# Minibinder edits around a tryptophan of WcaF

A loop tryptophan is the most distinctive residue of this site on WcaF, the colanic acid biosynthesis acetyltransferase of Enterobacteriaceae. The site also includes strands bearing phenylalanines, isoleucines and an aspartate. Every structure and binding effect described here is computed rather than measured.

Target sequence: MQSQHFTINATPIVIGEKCWLATDVFVAPGVTIGNGTVVGARSSVFKSLPANVVCRGNPAVVIRERVETE

Starting minibinder, 80 residues: MSPEEIAEEFRNALVNRDRAALRRLMIAPSDEDIDRVIARAAEGPYYYEALEMPSGYLLFMARDEKSGEEGARVYQLVRR

Predicted starting complex, target first:
Amino acid sequence: MQSQHFTINATPIVIGEKCWLATDVFVAPGVTIGNGTVVGARSSVFKSLPANVVCRGNPAVVIRERVETE
Amino acid sequence: MSPEEIAEEFRNALVNRDRAALRRLMIAPSDEDIDRVIARAAEGPYYYEALEMPSGYLLFMARDEKSGEEGARVYQLVRR
């Protein structure tokens, strides 16, 4: 329910609430992934991502807004 | 099960190349998914840390700072 922190080399990685990260996702130090964001499998995230989007790729880019669950 | 326990199980499964354990821990992994994580882990050493999420665990696989690699690879694990 709360944002989660993982710290590497004193540079935290922050994963927002309700995120879905698929398998084998790389996240660079200092990146924040906004609440509700989906990251596709095998993506590489080098920059912080906004909330409520779907991202994928190497480097990961926003491909669309996340459809809110009814 | 605690985040420390799930991280230790994942680490042990990778060290032992225990595919059945990995299938139980990972969410619907393909054979290729399992092959890749085993191969990645063999490039070690890595340290492993899990964060508990409502949907299960996010497992971070990161190099220690002496290896020079930055960042972490993240895997979604089931709640056990």
């Amino acid at each position: 329910m709360q944002s989660q922190h993982f710290t590497i080399n004193a540079t935290p990685i922050v994963i927002g609430e309700k995120c879905w990260l698929a398998t084998d996702v790389f996240v660079a130090p200092g990146v924040t992934i906004g609440n509700g964001t989906v990251v596709g499998a095998r993506s590489s995230v080098f920059k912080s991502l906004p909330a409520n989007v779907v991202c994928r790729g190497n480097p990961a880019v926003v491909i669309r807004e996340r459809v809110e669950t009814e | 099960m605690s985040p420390e326990e799930i991280a230790e199980e994942f680490r042990n499964a990778l060290v032992n190349r225990d595919r059945a354990a990995l299938r139980r821990l990972m969410i619907a992994p393909s054979d290729e998914d399992i092959d890749r994580v085993i191969a990645r882990a063999a490039e070690g050493p890595y340290y492993y840390e899990a964060l508990e999420m409502p949907s299960g665990y996010l497992l971070f696989m990161a190099r220690d700072e002496k290896s020079g690699e930055e960042g972490a690879r993240v895997y979604q694990l089931v709640r056990r």

The binder's third strand pairs with the target, as its Ala72 and Val74 form backbone hydrogen bonds with target Asp24, Val25 and Val27. Side chains from the binder's sheet surround target Phe6, and binder Ile27 and Gln76 meet the tryptophan, Trp20. Each mutant is made from, and compared with, the best binder so far, called the reference. Edited residues always belong to the binder.

## The paired strand and its surroundings

The first mutant has isoleucine in place of Gly71, a loop residue that grazes target Ile8 and the stretch from Phe26 to Pro29. The edit is predicted to be strongly detrimental. No reliable pose emerges, perhaps because a branched side chain lacks room here or cannot adopt the backbone shape that glycine allows.

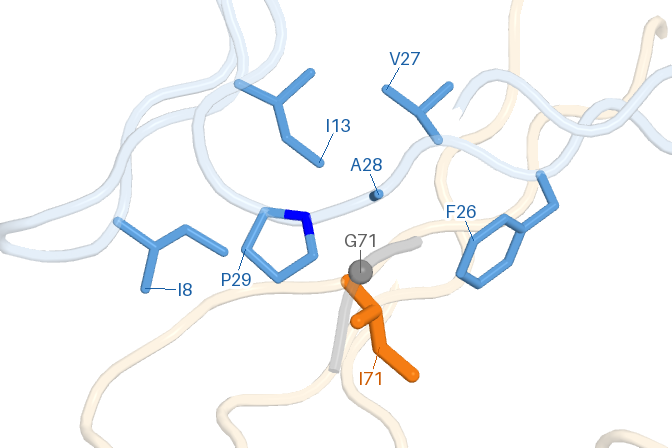
Isoleucine (orange) in place of Gly71 (gray), with target residues including Ile8, Phe26 and Pro29 in blue. Each close-up shows one of several predicted models, with close polar atoms joined by dashes; the text counts only contacts that most of the models share.

Lysine in place of Glu65 reverses the charge of a loop residue that only brushes target Asn9. Modeling suggests that the binder loses affinity. Lys65 lies lightly against target Phe26, and other contacts rearrange: some form, but binder Phe60 leaves target Phe6 and binder Tyr75 loses its hydrogen bond to target Asp24. This wider shift may explain the cost.

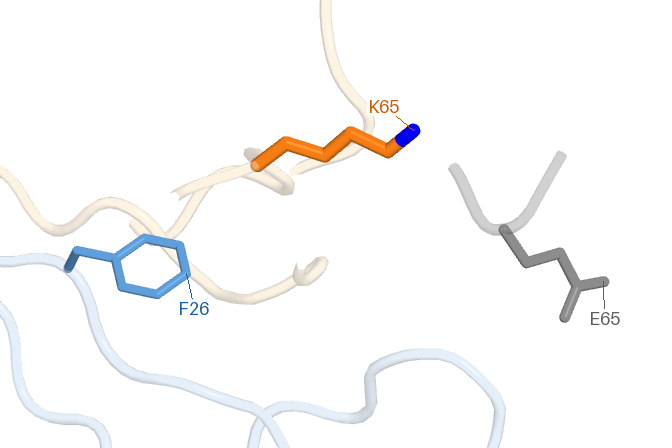
Lysine in place of Glu65 near target Phe26, with the old binder laid onto the new pose.

Glutamate in place of Val74 alters a residue that rests on target Leu21 and pairs with the backbone of target Asp24 and Val25. As a result, predicted affinity decreases sharply. The binder finds no dependable pose, probably because burying a charge beside leucine destabilizes the strand pairing.

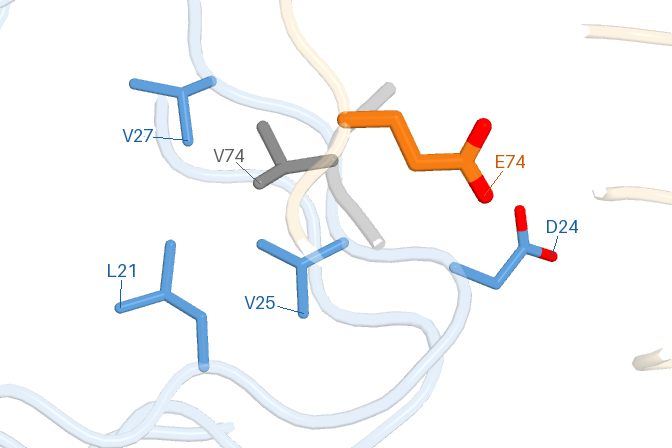
Glutamate in place of Val74, with target Leu21, Asp24, Val25 and Val27.

Leucine in place of Glu49, valine in place of Phe60 and methionine in place of Arg73 come together. Glu49 and Phe60 contact target Phe6, while Arg73 forms a salt bridge with target Asp24 and leans on target Phe26. The computed effect is strongly detrimental, and the pose is uncertain. Loss of the salt bridge or of aromatic packing could be responsible, but the edits cannot be separated.

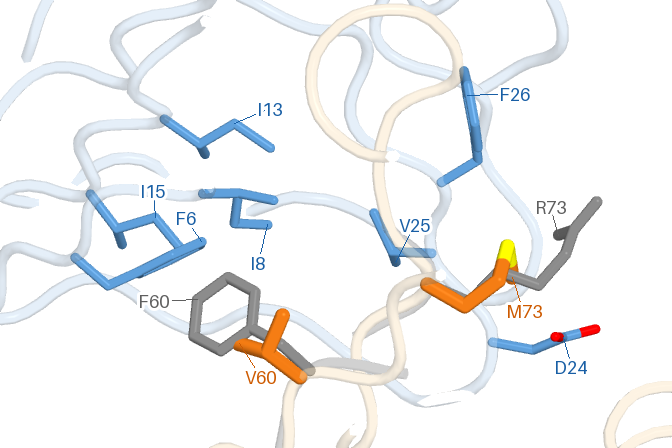
Methionine in place of Arg73 and valine in place of Phe60, with target residues including Phe6, Asp24 and Phe26.

## The two ends of the third strand

Tyrosine in place of Gln76 enlarges a side chain that touches target Trp20. Modeling suggests that the binder loses affinity. Tyr76 contacts target Trp20 and Leu21 and hydrogen-bonds to the backbone of target Cys19, but binder Arg36 loses its salt bridge with target Asp24. Accommodating the ring may cost more than its contacts return.

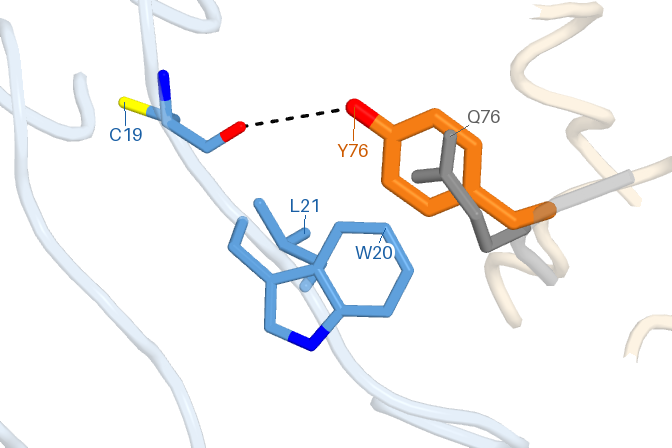
Tyrosine in place of Gln76, with target Cys19, Trp20 and Leu21.

The next mutant has histidine in place of Tyr46, proline in place of Glu70 and proline in place of Gln76. Tyr46 has no lasting target contact, Glu70 skims target Asn9, Phe26 and Pro29, and Gln76 meets target Trp20. With these edits, predicted affinity increases, and all three pass into the reference. Pro70 settles on target Pro29, Pro76 lies across target Trp20, Ala22 and Thr23, and binder Tyr57 reaches target Cys19 and Trp20. The prolines may stiffen both ends of the strand, although this mutant alone credits no single edit.

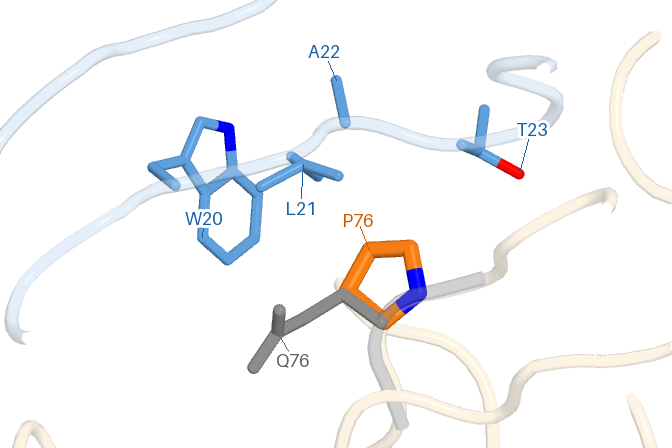
Proline in place of Gln76, with target Trp20, Leu21, Ala22 and Thr23.

Phenylalanine in place of Tyr75 removes the hydroxyl from a ring lying against target Asp24. The edit is predicted to be inconsequential, and the reference stands. Phe75 keeps that contact while packing elsewhere shifts, which suggests that the ring is sufficient.

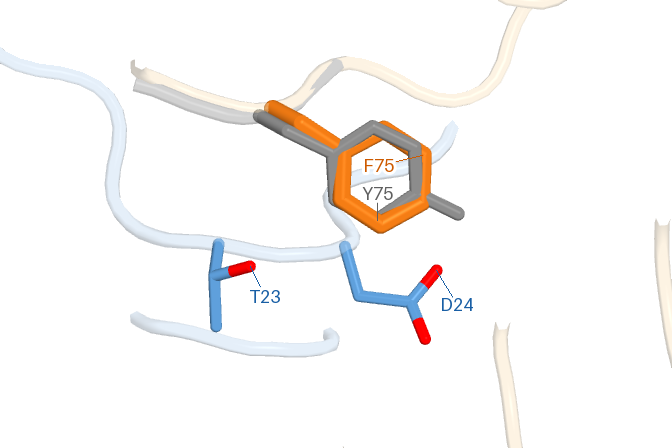
Phenylalanine in place of Tyr75, with target Thr23 and Asp24.

Methionine in place of Asp64 removes a loop charge at the fringe of target Phe26. Modeling suggests that the binder gains affinity, and the edit is kept. Met64 has no steady partner on the target. Binder Leu58 gains contact with target Leu21, while binder Tyr47 and Tyr57 lose contacts. These changes do not clearly explain the gain.

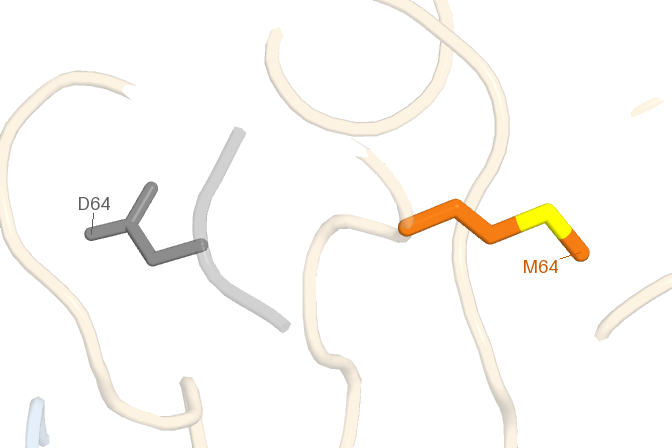
Methionine in place of Asp64, with the old binder laid onto the new pose and no target residue close enough to draw.

## The Phe6 patch and the Trp20 loop

One mutant combines leucine in place of Phe60, arginine in place of Glu69 and glutamine in place of Pro76. In the reference, Phe60 covers target Phe6, Ile13 and Ile15, Glu69 touches target Phe26, and Pro76 spans target Trp20, Ala22 and Thr23. The combination is computed to be strongly detrimental. Neither Leu60 nor Arg69 holds a target contact. Gln76 stays on the Trp20 loop and bonds to the backbone of target Leu21, but binder Ile27 leaves the tryptophan. Weaker packing at both patches is a plausible cause.

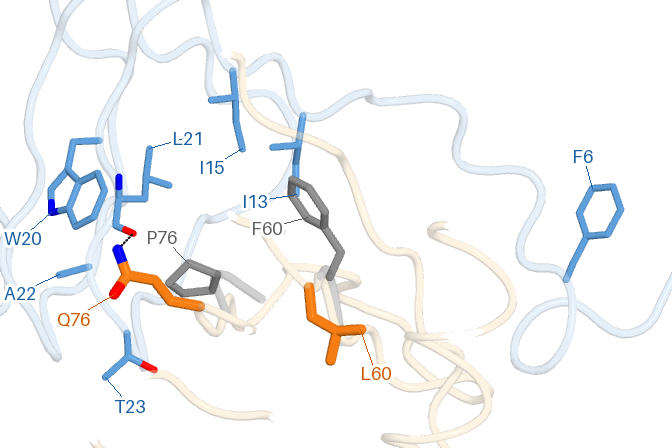
Glutamine in place of Pro76 and leucine in place of Phe60, with target residues including Phe6, Ile15 and Trp20.

Methionine in place of Ala72 lengthens a residue that touches target Phe6 and pairs with the backbone of target Val27. As a result, predicted affinity falls steeply. Met72 keeps both interactions and adds target Ile13, but binder Ile27 and Pro76 lose target Trp20, and binder Leu58 loses target Leu21. The extra bulk probably levers the far end of the interface apart.

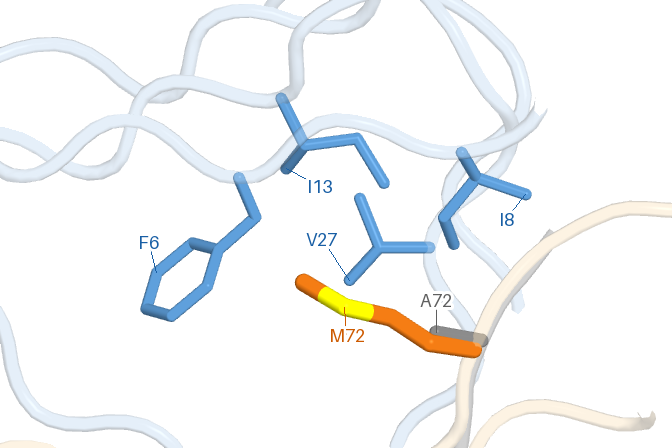
Methionine in place of Ala72, with target Phe6, Ile8, Ile13 and Val27.

Leucine in place of Pro76 removes the ring that sits on target Trp20, Ala22 and Thr23. The predicted effect is strongly detrimental. No trustworthy pose results, suggesting that hydrophobicity alone cannot substitute for proline's shape.

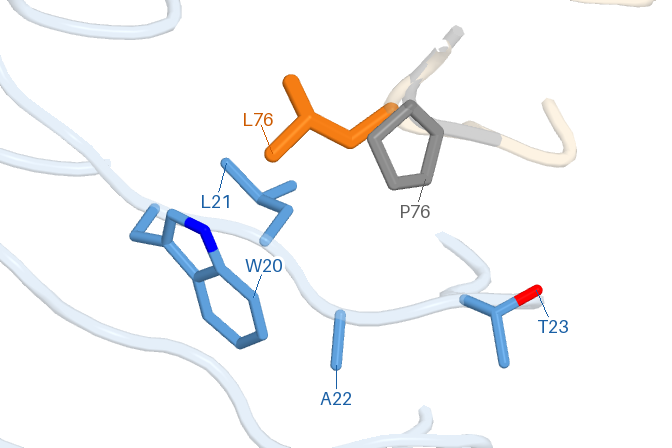
Leucine in place of Pro76, with target Trp20, Leu21, Ala22 and Thr23.

## From Cys19 to Pro29 on the target

Phenylalanine in place of Tyr75 recurs in the Met64 reference, where the tyrosine both touches and hydrogen-bonds to target Asp24. Modeling suggests that the binder retains its affinity, and the edit is not adopted. The packing survives without the hydrogen bond, which may offer little over bonding to water.

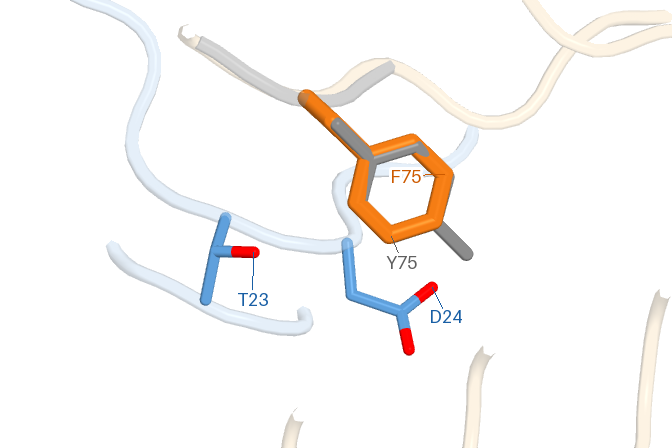
Phenylalanine in place of Tyr75, beside target Thr23 and Asp24.

Glutamine in place of Pro76, now alone, restores the starting residue where proline contacts target Trp20, Ala22 and Thr23. As a result, predicted affinity decreases. Gln76 keeps target Trp20 and bonds to the backbone of target Leu21, but binder Ile27, Asp33 and Leu58 lose target Trp20, Arg42 and Leu21, respectively. This isolates a contribution from Pro76, probably in positioning the surrounding interface.

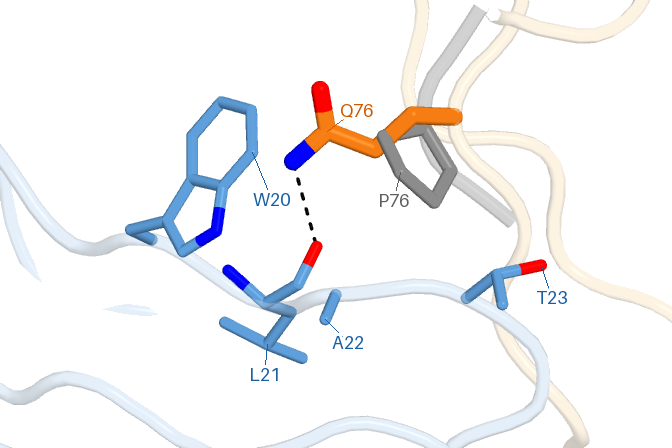
Glutamine in place of Pro76, with target Trp20, Leu21, Ala22 and Thr23.

Arginine in place of Glu69 reverses a loop charge next to target Phe26. The edit is computed to be inconsequential and is not kept. Arg69 touches target Phe26 and Phe46, so either long side chain seems to serve. Because neither this edit nor Gln76 alone matches the large loss seen when both accompany Leu60, removing Phe60 probably contributes there.

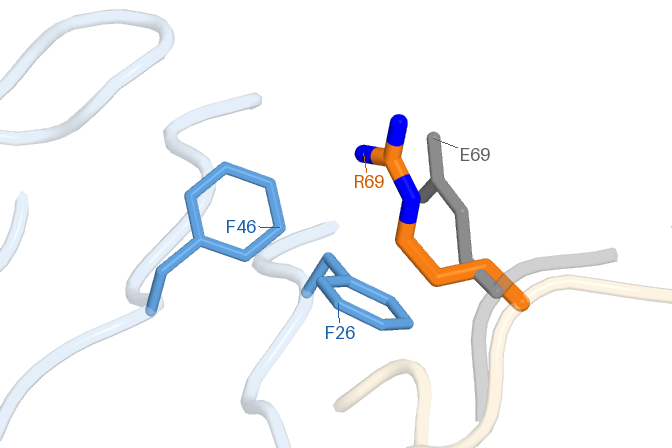
Arginine in place of Glu69, with target Phe26 and Phe46.

Isoleucine in place of Pro76 puts a branched side chain where the ring meets target Trp20, Ala22 and Thr23. Modeling suggests that the binder loses much of its affinity. Ile76 contacts target Trp20 and Leu21, but binder Leu58 leaves that leucine and binder Val74 loses its backbone bond to target Asp24. Together with tyrosine, leucine and glutamine, this points to a need for proline's compactness and constrained backbone.

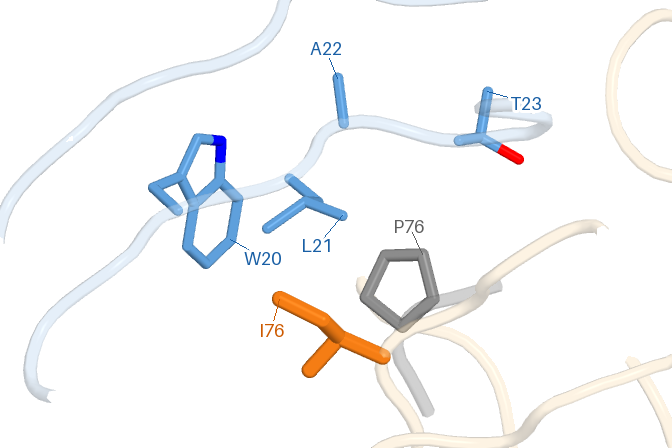
Isoleucine in place of Pro76, with target Trp20, Leu21, Ala22 and Thr23.

Another mutant has tryptophan in place of Arg40, aspartate in place of Glu69 and arginine in place of Tyr75. Arg40, on the third helix, forms a salt bridge with target Asp24, Tyr75 touches and hydrogen-bonds to the same aspartate, and Glu69 rests on target Phe26. The set is predicted to be strongly detrimental, with no reliable pose. Disturbing two partners of target Asp24 is a possible cause, though no edit is tested alone.

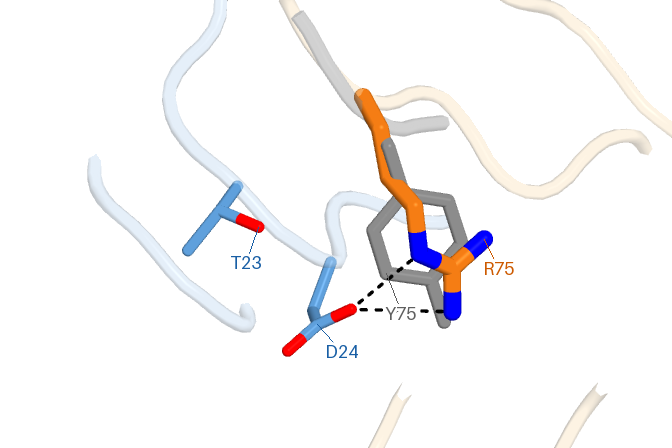
Arginine in place of Tyr75, with target Thr23 and Asp24.

Tyrosine in place of Gly56 adds a side chain at a second-strand position with no persistent target contact. Modeling suggests that the binder gains affinity, and this mutant becomes the reference. Tyr56 lies against target Trp20 and hydrogen-bonds to the backbone of target Cys19 and Leu21, while binder Val74 gains packing with target Val25. The tyrosine appears to fill vacant space, matching ring to ring and hydroxyl to backbone without displacing other contacts.

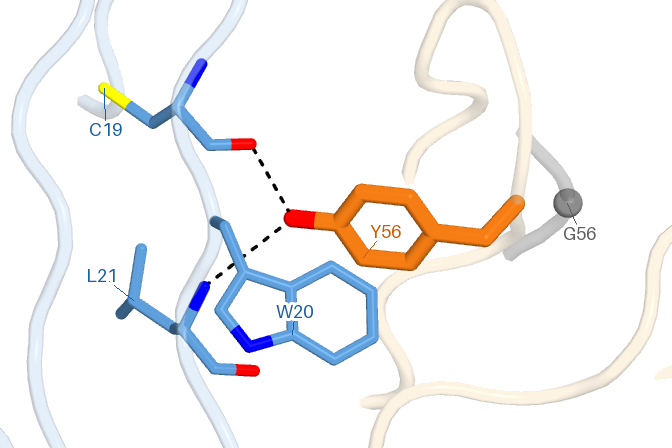
Tyrosine in place of Gly56, with target Cys19, Trp20 and Leu21.

Arginine in place of Glu69 recurs in the Tyr56 reference, where the glutamate still touches target Phe26. With this edit, predicted affinity holds, and the reference is unchanged. Arg69 now meets target Thr11 and Pro29, consistent with an adaptable position at the rim.

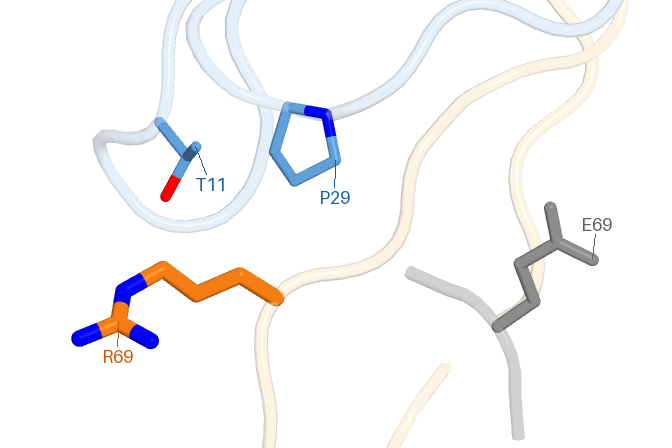
Arginine in place of Glu69 near target Thr11 and Pro29, with the old binder laid onto the new pose.

## The whole interface

The best design carries His46, Tyr56, Met64, Pro70 and Pro76. It is predicted to bind far better than the start, and its interface is modeled with confidence.

Final sequence: MSPEEIAEEFRNALVNRDRAALRRLMIAPSDEDIDRVIARAAEGPHYYEALEMPSYYLLFMARMEKSGEPGARVYPLVRR

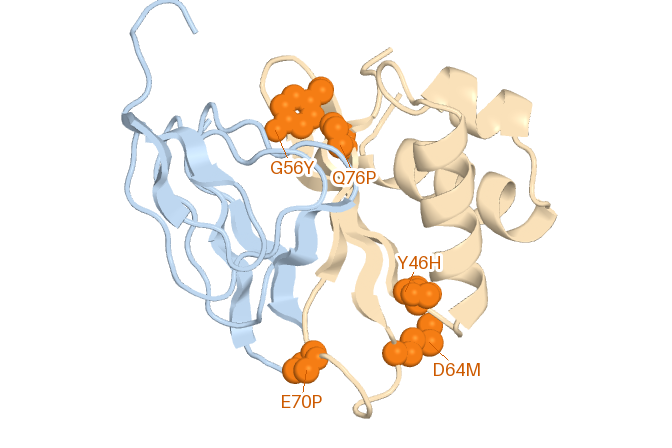
The final complex, with the target pale blue, the binder pale orange and side chains that differ from the start as orange spheres.

The predictions favor a binder strand paired with target Asp24 to Val27, with glycine at binder position 71, a small side chain at 72 and a nonpolar one at 74. At target Trp20, they favor proline at 76 and tyrosine at 56, accompanied by binder Ile27. With less certainty, because the edits are grouped, they support an aromatic ring at 60 over target Phe6, Ile13 and Ile15, and arginines at 40 and 73 beside target Asp24. Methionine is preferred to aspartate at 64 for unclear reasons. Position 75 accepts tyrosine or phenylalanine, and position 69 glutamate or arginine.

The predictions disfavor bulk at 71 or 72, a negative charge at 74, lysine at 65 and every tested replacement of Pro76. They also weigh against gaining a local contact at the expense of the strand pairing or the binder's hold on target Trp20 through Ile27 and Pro76.